# Nanobody design review: a DUF6673 protein from Thomasclavelia ramosa

Target, a DUF6673 domain-containing protein: MSLEELKKLYDIDFEDIDFLERYYNAYTKFNNRIKSIKKDGNVIEKLKKTCEYYRKFFDEIFGNGASNKLFGNKNNIRLLEETLMTLIQENERTNERMASRRMKVQPKNRAQRRNQK

Starting nanobody: DVQLVESGGGSVQAGGSLRLSCAASGRTFVLFVMAWFRQAPGKEREFVVAINWNLDITSYADSVKGRFTISVDNAKDTVYLQMNSLKPEDTAVYYCAASHRVFVDPDELGYWGLGTQVTVSS

The predicted pose of the binder on its target:
């Protein structure tokens, strides 16, 4: 799911501290849940658990029912992965924008010296 | 950002063994696929082995089957490559690679380490 499609449904703002808190809390729970999947199950059971934990991740960020609104009853793992990657990429773009703003405001002494040498 | 750091390379006589490690560092979502590639001087990088540790699916290149074994410690976000019965043709820089995707082709792995040298003397 694209960022444009997500933003039509939900507020996505990695500069909002409340949003950031929900994102990183959900991120931590997702990683722990995935790491707890038992290796000795069959592949389909492991994929079902993986999809379940993706859906919980989105519900924790966007609220109860969000995964149903975004994905319906489909457990398409590529769609879930692509939607996660969309959030990861937007967080990275936000970090880059914040770093660029700091360079405009702060003294550029170290960067300017490297370029002159 | 995810950084992959390889270690355990070195020089060994033919028939010997080495164990490579690759650790993922930084804040990141789980890496479902981890792989090893190698590149000998003057040659193109080639696939060695990949594992989806969550699904327990492993694929080895034919040239290393039976000699190399991949394993994962997901608590440490670390993958290991046990290399036994080493041959001079195993001499290469070994690269760790990884992906957040459960289903990914080897040419679509998004994260790569800087590599570790393995040299096998006859």
């Amino acid at each position: 799911m694209s960022l444009e499609e997500l933003k039509k449904l939900y507020d996505i703002d990695f500069e909002d501290i409340d949003f950031l808190e929900r994102y990183y809390n959900a991120y931590t729970k997702f990683n722990n849940r995935i790491k707890s999947i038992k290796k000795d199950g069959n592949v389909i059971e492991k994929l079902k658990k993986t999809c379940e934990y993706y859906r919980k991740f989105f519900d924790e960020i966007f609220g109860n029912g969000a995964s149903n609104k975004l994905f319906g009853n489909k457990n398409n793992i590529r769609l879930l992965e692509e939607t996660l990657m969309t959030l990861i990429q937007e967080n990275e773009r936000t970090n880059e924008r914040m770093a660029s703003r700091r360079m405009k405001v702060q003294p550029k002494n170290r960067a300017q010296r490297r370029n002159q040498k | 950002d995810v950084q992959l750091v390889e270690s355990g390379g070195g020089s060994v006589q033919a028939g010997g063994s080495l164990r490579l490690s690759c650790a993922a560092s930084g804040r990141t979502f789980v890496l479902f696929v981890m792989a090893w590639f190698r590149q000998a001087p003057g040659k193109e990088r080639e696939f060695v082995v990949a594992i989806n540790w969550n699904l327990d699916i492993t694929s080895y290149a034919d040239s290393v089957k039976g000699r190399f074994t991949i394993s994962v410690d997901n608590a440490k976000d670390t993958v290991y490559l046990q290399m036994n019965s080493l041959k001079p043709e195993d001499t290469a820089v070994y690269y760790c690679a990884a992906s957040h995707r459960v289903f990914v082709d080897p040419d679509e792995l998004g994260y790569w380490g800087l590599g570790t040298q393995v040299t096998v003397s006859s």

The site was a largely helical surface. In the starting model, with each chain numbered sequentially, nanobody F29 in CDR1 sat among target Y23, Y27, F30, F57, L84 and I88. CDR2 lay against target I34, K35 and L47, while CDR3 reached target I77, E81 and M85. All structures and binding outcomes here were computed, and none was tested at the bench.

Each round edited the template, meaning the best nanobody up to that point.

## Round 1: R101W/F103E

In CDR3, R101 had rested against target E81, and F103 against target L47 and I77. Computed binding fell steeply, and the variant could not be placed reliably. Tryptophan's bulk or the new charge may have disturbed the loop, but this round could not distinguish them.

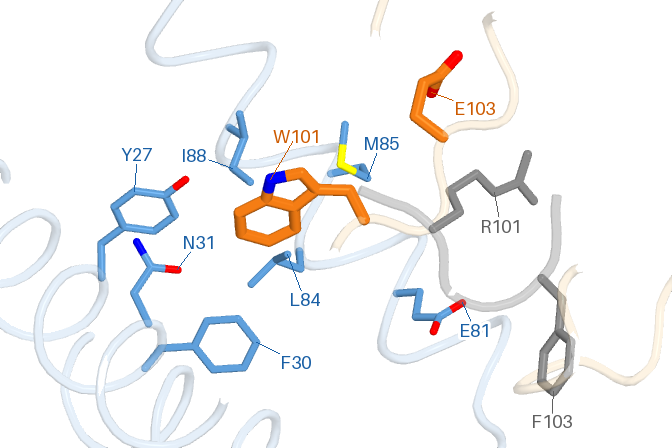
R101W/F103E near target E81, L84 and M85, with old side chains gray, new ones orange and target residues blue. Dashes in these pictures mark polar contacts in a single prediction; the text goes by what most predictions agree on, which may be fewer bonds.

## Round 2: N54T/F103E

The same glutamate was paired with an edit to CDR2's N54, which had hydrogen-bonded to target T50. Predicted binding was essentially unchanged, and the template stayed. T54 only grazed target I34, I37, K46 and T50, as E103 did target R78 and E81. Glutamate's being tolerated here pointed to tryptophan as the likelier problem in round 1.

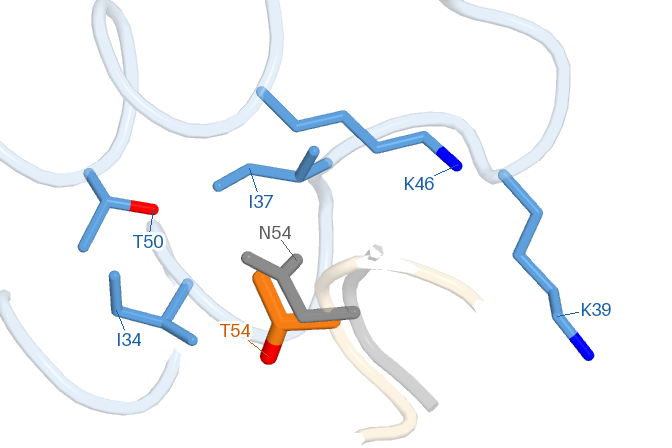
N54T beside target I34, I37, K46 and T50.

## Round 3: R27H/R101P

Two arginines were replaced: R27 in CDR1, which leaned on target Y24, and R101, next to target E81. The result was a far poorer predicted binder, with no dependable pose. Proline may have constrained CDR3, although the histidine could also have contributed.

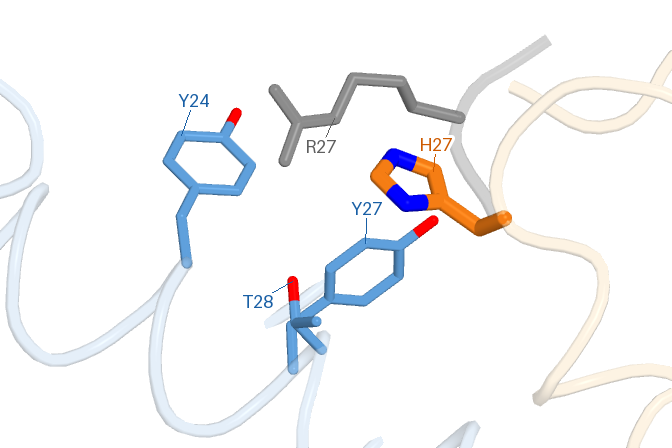
R27H, overlaid on the earlier pose, with target Y24, Y27 and T28.

## Round 4: L55I/R101F/L109F

CDR2's L55 had touched target L47, and R101 target E81, while CDR3's L109 had no consistent partner. The variant outperformed the template in silico and replaced it. I55 reached target V43 as well as L47, F101 lay along target R78 and E81, and F109 stayed unengaged. Binder E108 gained a salt bridge to target R78, perhaps because removing a positive charge let CDR3 approach that arginine.

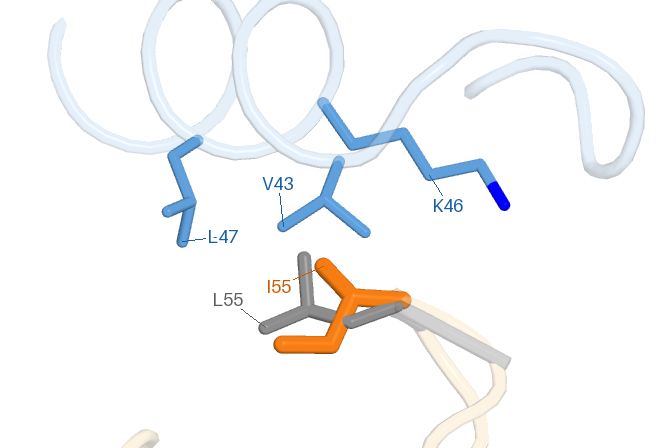
L55I with target V43, K46 and L47.

## Round 5: W53L/F101A

These edits removed aromatic rings from CDR2's W53, on target K35, and F101, on target R78 and E81. Computed binding went down. L53 merely brushed target K39, and A101 target E81, suggesting that the smaller side chains covered too little surface.

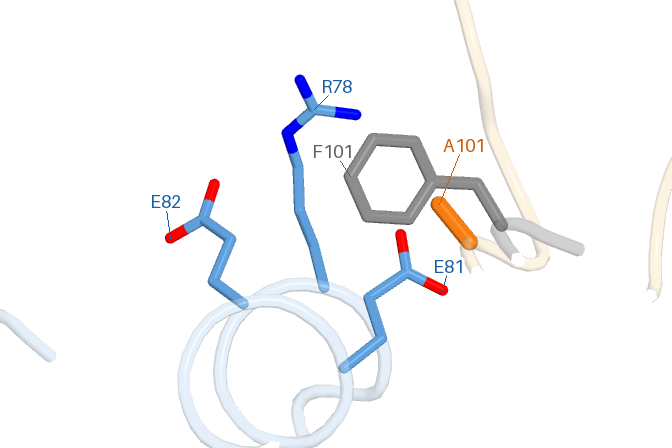
F101A facing target R78, E81 and E82.

## Round 6: R27Y/V30H

In CDR1, R27 had contacted target Y24 and Y27. V30 had nestled against target N31 and I34, with a backbone hydrogen bond to the former. The pair was expected to hurt badly, and no trustworthy pose emerged. Histidine might have crowded the valine's niche, but its effect was not isolated.

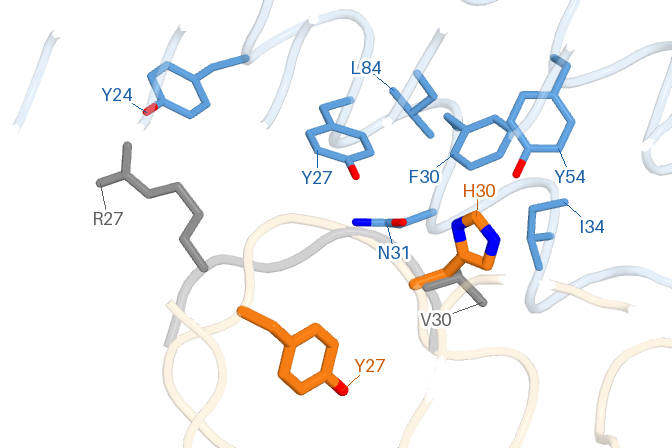
R27Y/V30H near target Y24, Y27, N31 and I34.

## Round 7: I55L/G110R

I55, against target V43 and L47, returned to leucine, and CDR3's G110, which made no lasting contact, became arginine. Computed binding went up, making this the template. L55 met target K46 and L47, while R110 stretched across target M85 and Q89 and formed a salt bridge with E92. That added foothold seemed the likelier source of the gain.

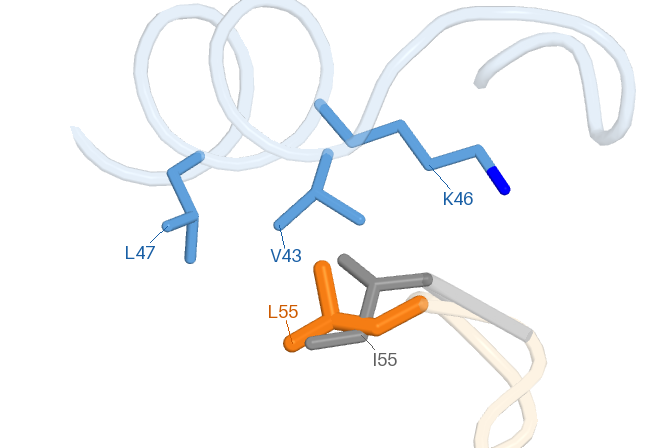
I55L alongside target V43, K46 and L47.

## Round 8: R27K/F103L

R27 had rested on and hydrogen-bonded to target Y24, and F103 had covered target L47 and I77. This variant underperformed in silico. K27 only skimmed target Y27, and L103 had just a backbone hydrogen bond to target R78. Since round 2 had tolerated losing F103, the lysine may have mattered more.

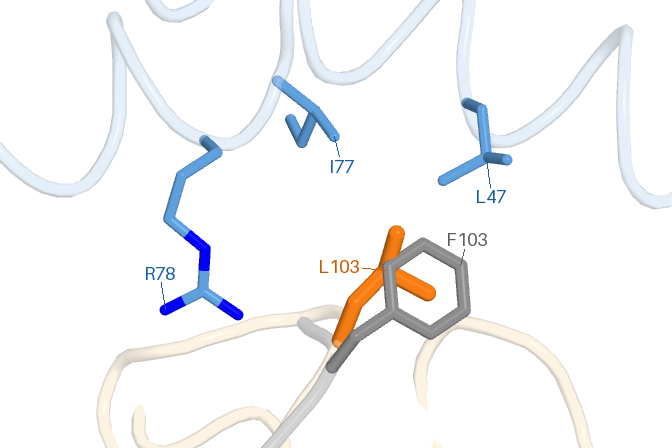
F103L with target L47, I77 and R78.

## Round 9: T28V/R110G

CDR1's T28 had made backbone hydrogen bonds to target Y27 and N31, while R110 engaged target M85, Q89 and E92. Computed binding dropped sharply. V28 kept only the bond to target N31, and glycine retained none of the arginine's contacts. Together with round 7, this supported a role for R110, though T28V may have added to the loss.

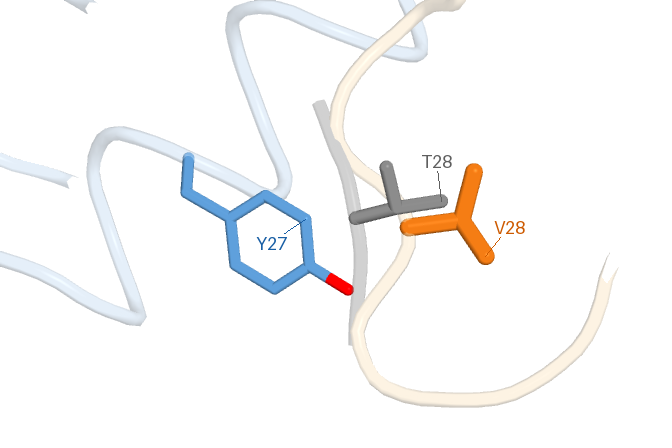
T28V next to target Y27.

## Round 10: L55Q/E108R

L55 had sat against target K46 and L47, and CDR3's E108 had paired with target R78. The edits gave a poorer predicted binder. Q55 still touched target L47 and R108 found a salt bridge to target E82, but binder R27 lost its hydrogen bond to target Y24. Either the new ion pair was an inadequate substitute, it seemed, or glutamine suited the hydrophobic patch less well.

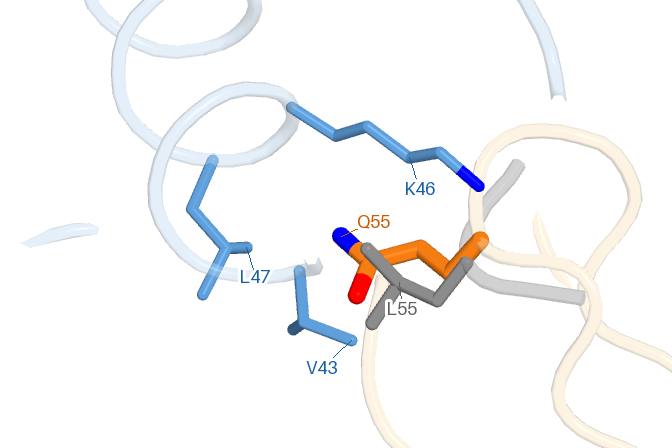
L55Q near target V43, K46 and L47.

## Round 11: F101S/E108Y

Both old residues engaged target R78: E108 through its charge, and F101 through a ring that also covered target E81 and M85. The variant greatly underperformed in silico. S101 hydrogen-bonded to target E81, and Y108 hardly reached target R78 and E82. Binder V102 and F103 also lost packing, suggesting a wider loosening of CDR3.

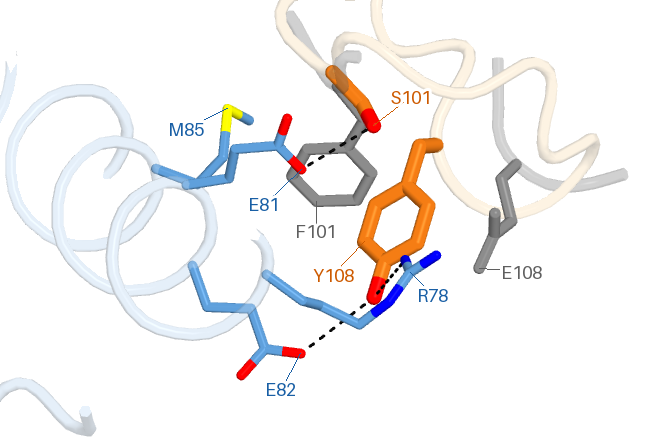
F101S/E108Y opposite target R78, E81, E82 and M85.

## Round 12: D56S/Y111F

CDR2's D56 had lightly touched target K46, as CDR3's Y111 had target I88 and E92. Computed binding went far down. S56 grazed target K39 and K46, F111 had no stable contact, and binder F29 lost target Y23, F30 and F57. Weaker seating in that aromatic pocket may have been responsible, but the local contacts did not explain how it arose.

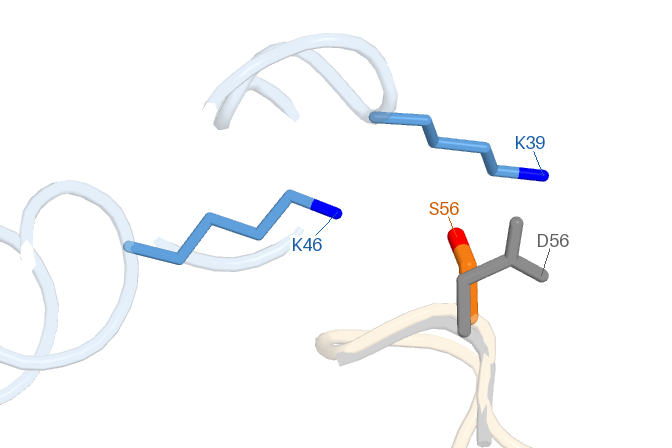
D56S beside target K39 and K46.

## Round 13: N54V/F101L

In this template, N54 had a backbone hydrogen bond to target K46, and F101 spanned target R78, E81 and M85. The variant roughly matched the template in silico and was not kept. V54 preserved the bond and added packing against target I34, whereas L101 touched only target E81. A gain in CDR2 may have offset a loss in CDR3.

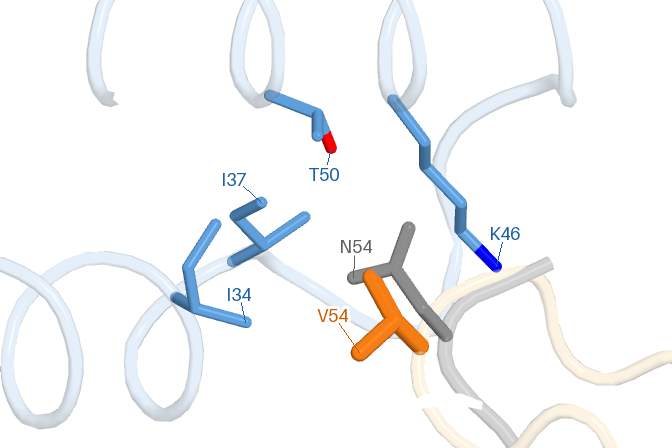
N54V among target I34, I37, K46 and T50.

## Round 14: F101I/Y111D

Isoleucine replaced the ring over target R78, E81 and M85, and aspartate replaced the tyrosine skirting target I88 and E92. The combination was expected to hurt severely. I101 kept target E81 and M85, while D111 found no regular partner. With leucine tolerated at 101, suspicion fell on losing Y111 or adding an acid near target E92, though isoleucine's branching could also have mattered.

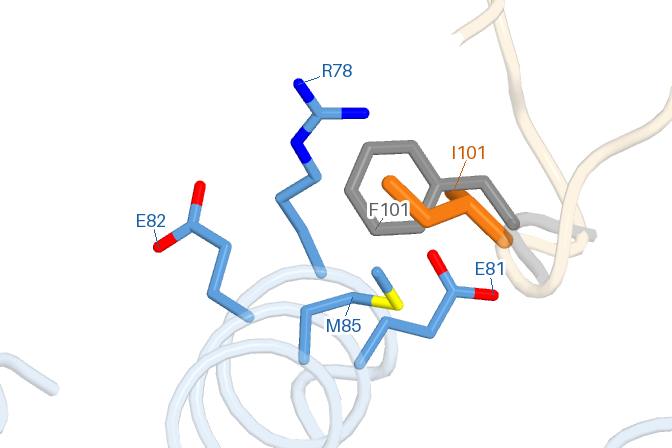
F101I with target R78, E81, E82 and M85.

## Round 15: N54L/H100N

N54 had made its backbone bond to target K46, and CDR3's H100 had lain on target M85 and I88. This was a better predicted binder and became the template. L54 kept the bond and reached target I37, while binder V30 gained target K35. N100 only brushed target Y54, E81, M85 and I88, so leucine's hydrophobic contact was the more apparent, though unproven, explanation.

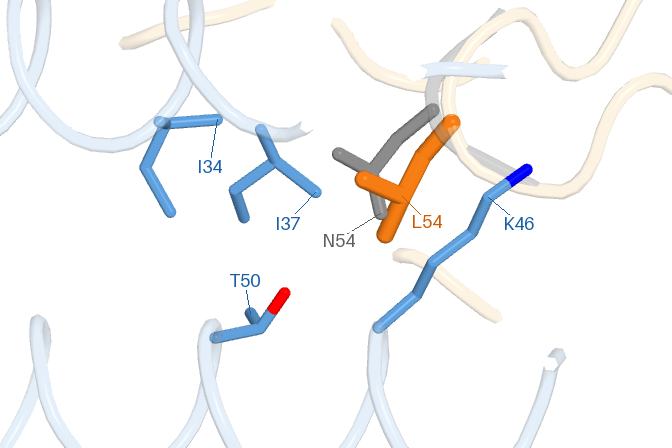
N54L near target I34, I37, K46 and T50.

## Round 16: T28P/V102G

T28 had formed backbone hydrogen bonds to target Y27 and N31. CDR3's V102 had one to target E81 and also touched target I77. Computed binding declined, and the pose shifted. P28 traded its bonds for packing against target N31, I34 and K35, and G102 kept only its backbone bond. Binder L31 gained target F30 and I34, but binder F29 lost target Y23 and Y27. Proline, which lacks a backbone NH, may have reshaped CDR1.

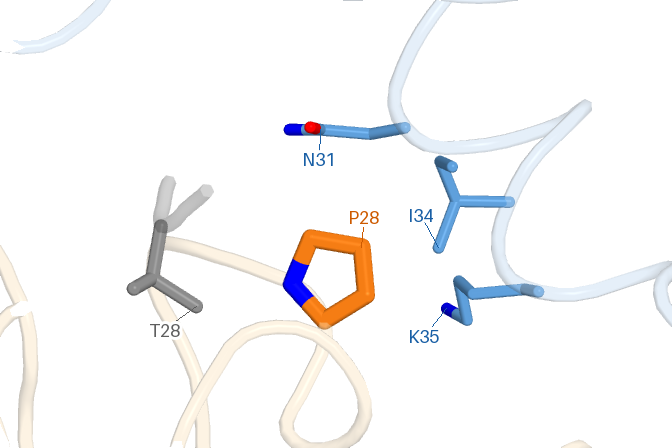
T28P with target N31, I34 and K35, the old binder overlaid on the new pose.

## The resulting design: N54L/H100N/R101F/L109F/G110R

The round 15 design was the best overall, and a far better predicted binder than the start.

Its sequence: DVQLVESGGGSVQAGGSLRLSCAASGRTFVLFVMAWFRQAPGKEREFVVAINWLLDITSYADSVKGRFTISVDNAKDTVYLQMNSLKPEDTAVYYCAASNFVFVDPDEFRYWGLGTQVTVSS

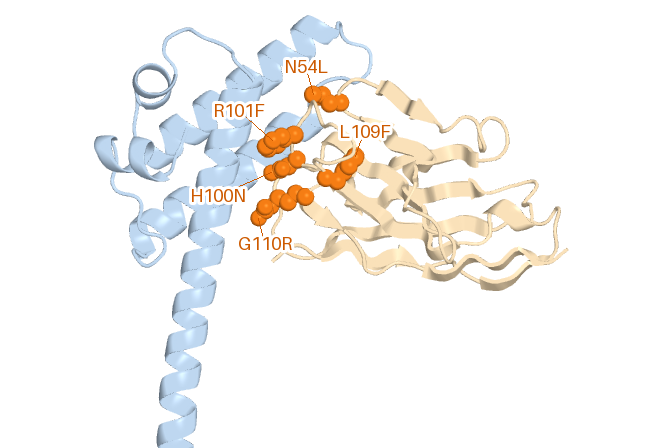
The whole final complex, with the target pale blue, the binder pale orange and side chains changed from the start as orange spheres.

## What the predictions favored

In CDR1, the predictions favored an aromatic F29 seated in the target's hydrophobic pocket, although that position was never edited. Around it, R27 lay on target Y24, and T28 and V30 made backbone bonds to target N31. In CDR2, they favored hydrophobic side chains: W53 on target I34, L54 on target I37, and leucine or isoleucine at 55 on target L47.

In CDR3, they favored phenylalanine at 101 across target R78, E81 and M85, with hydrophobic V102 and F103 on target I77. Complementary charges completed the interface, E108 pairing with target R78 and R110 with target E92.

Designs fared worse in silico when they altered binder positions 27, 28 or 30, put tryptophan, proline or a small residue at 101, removed either CDR3 salt bridge, or replaced Y111 despite its faint contacts. Because every round combined edits, these preferences remained inferences about individual positions.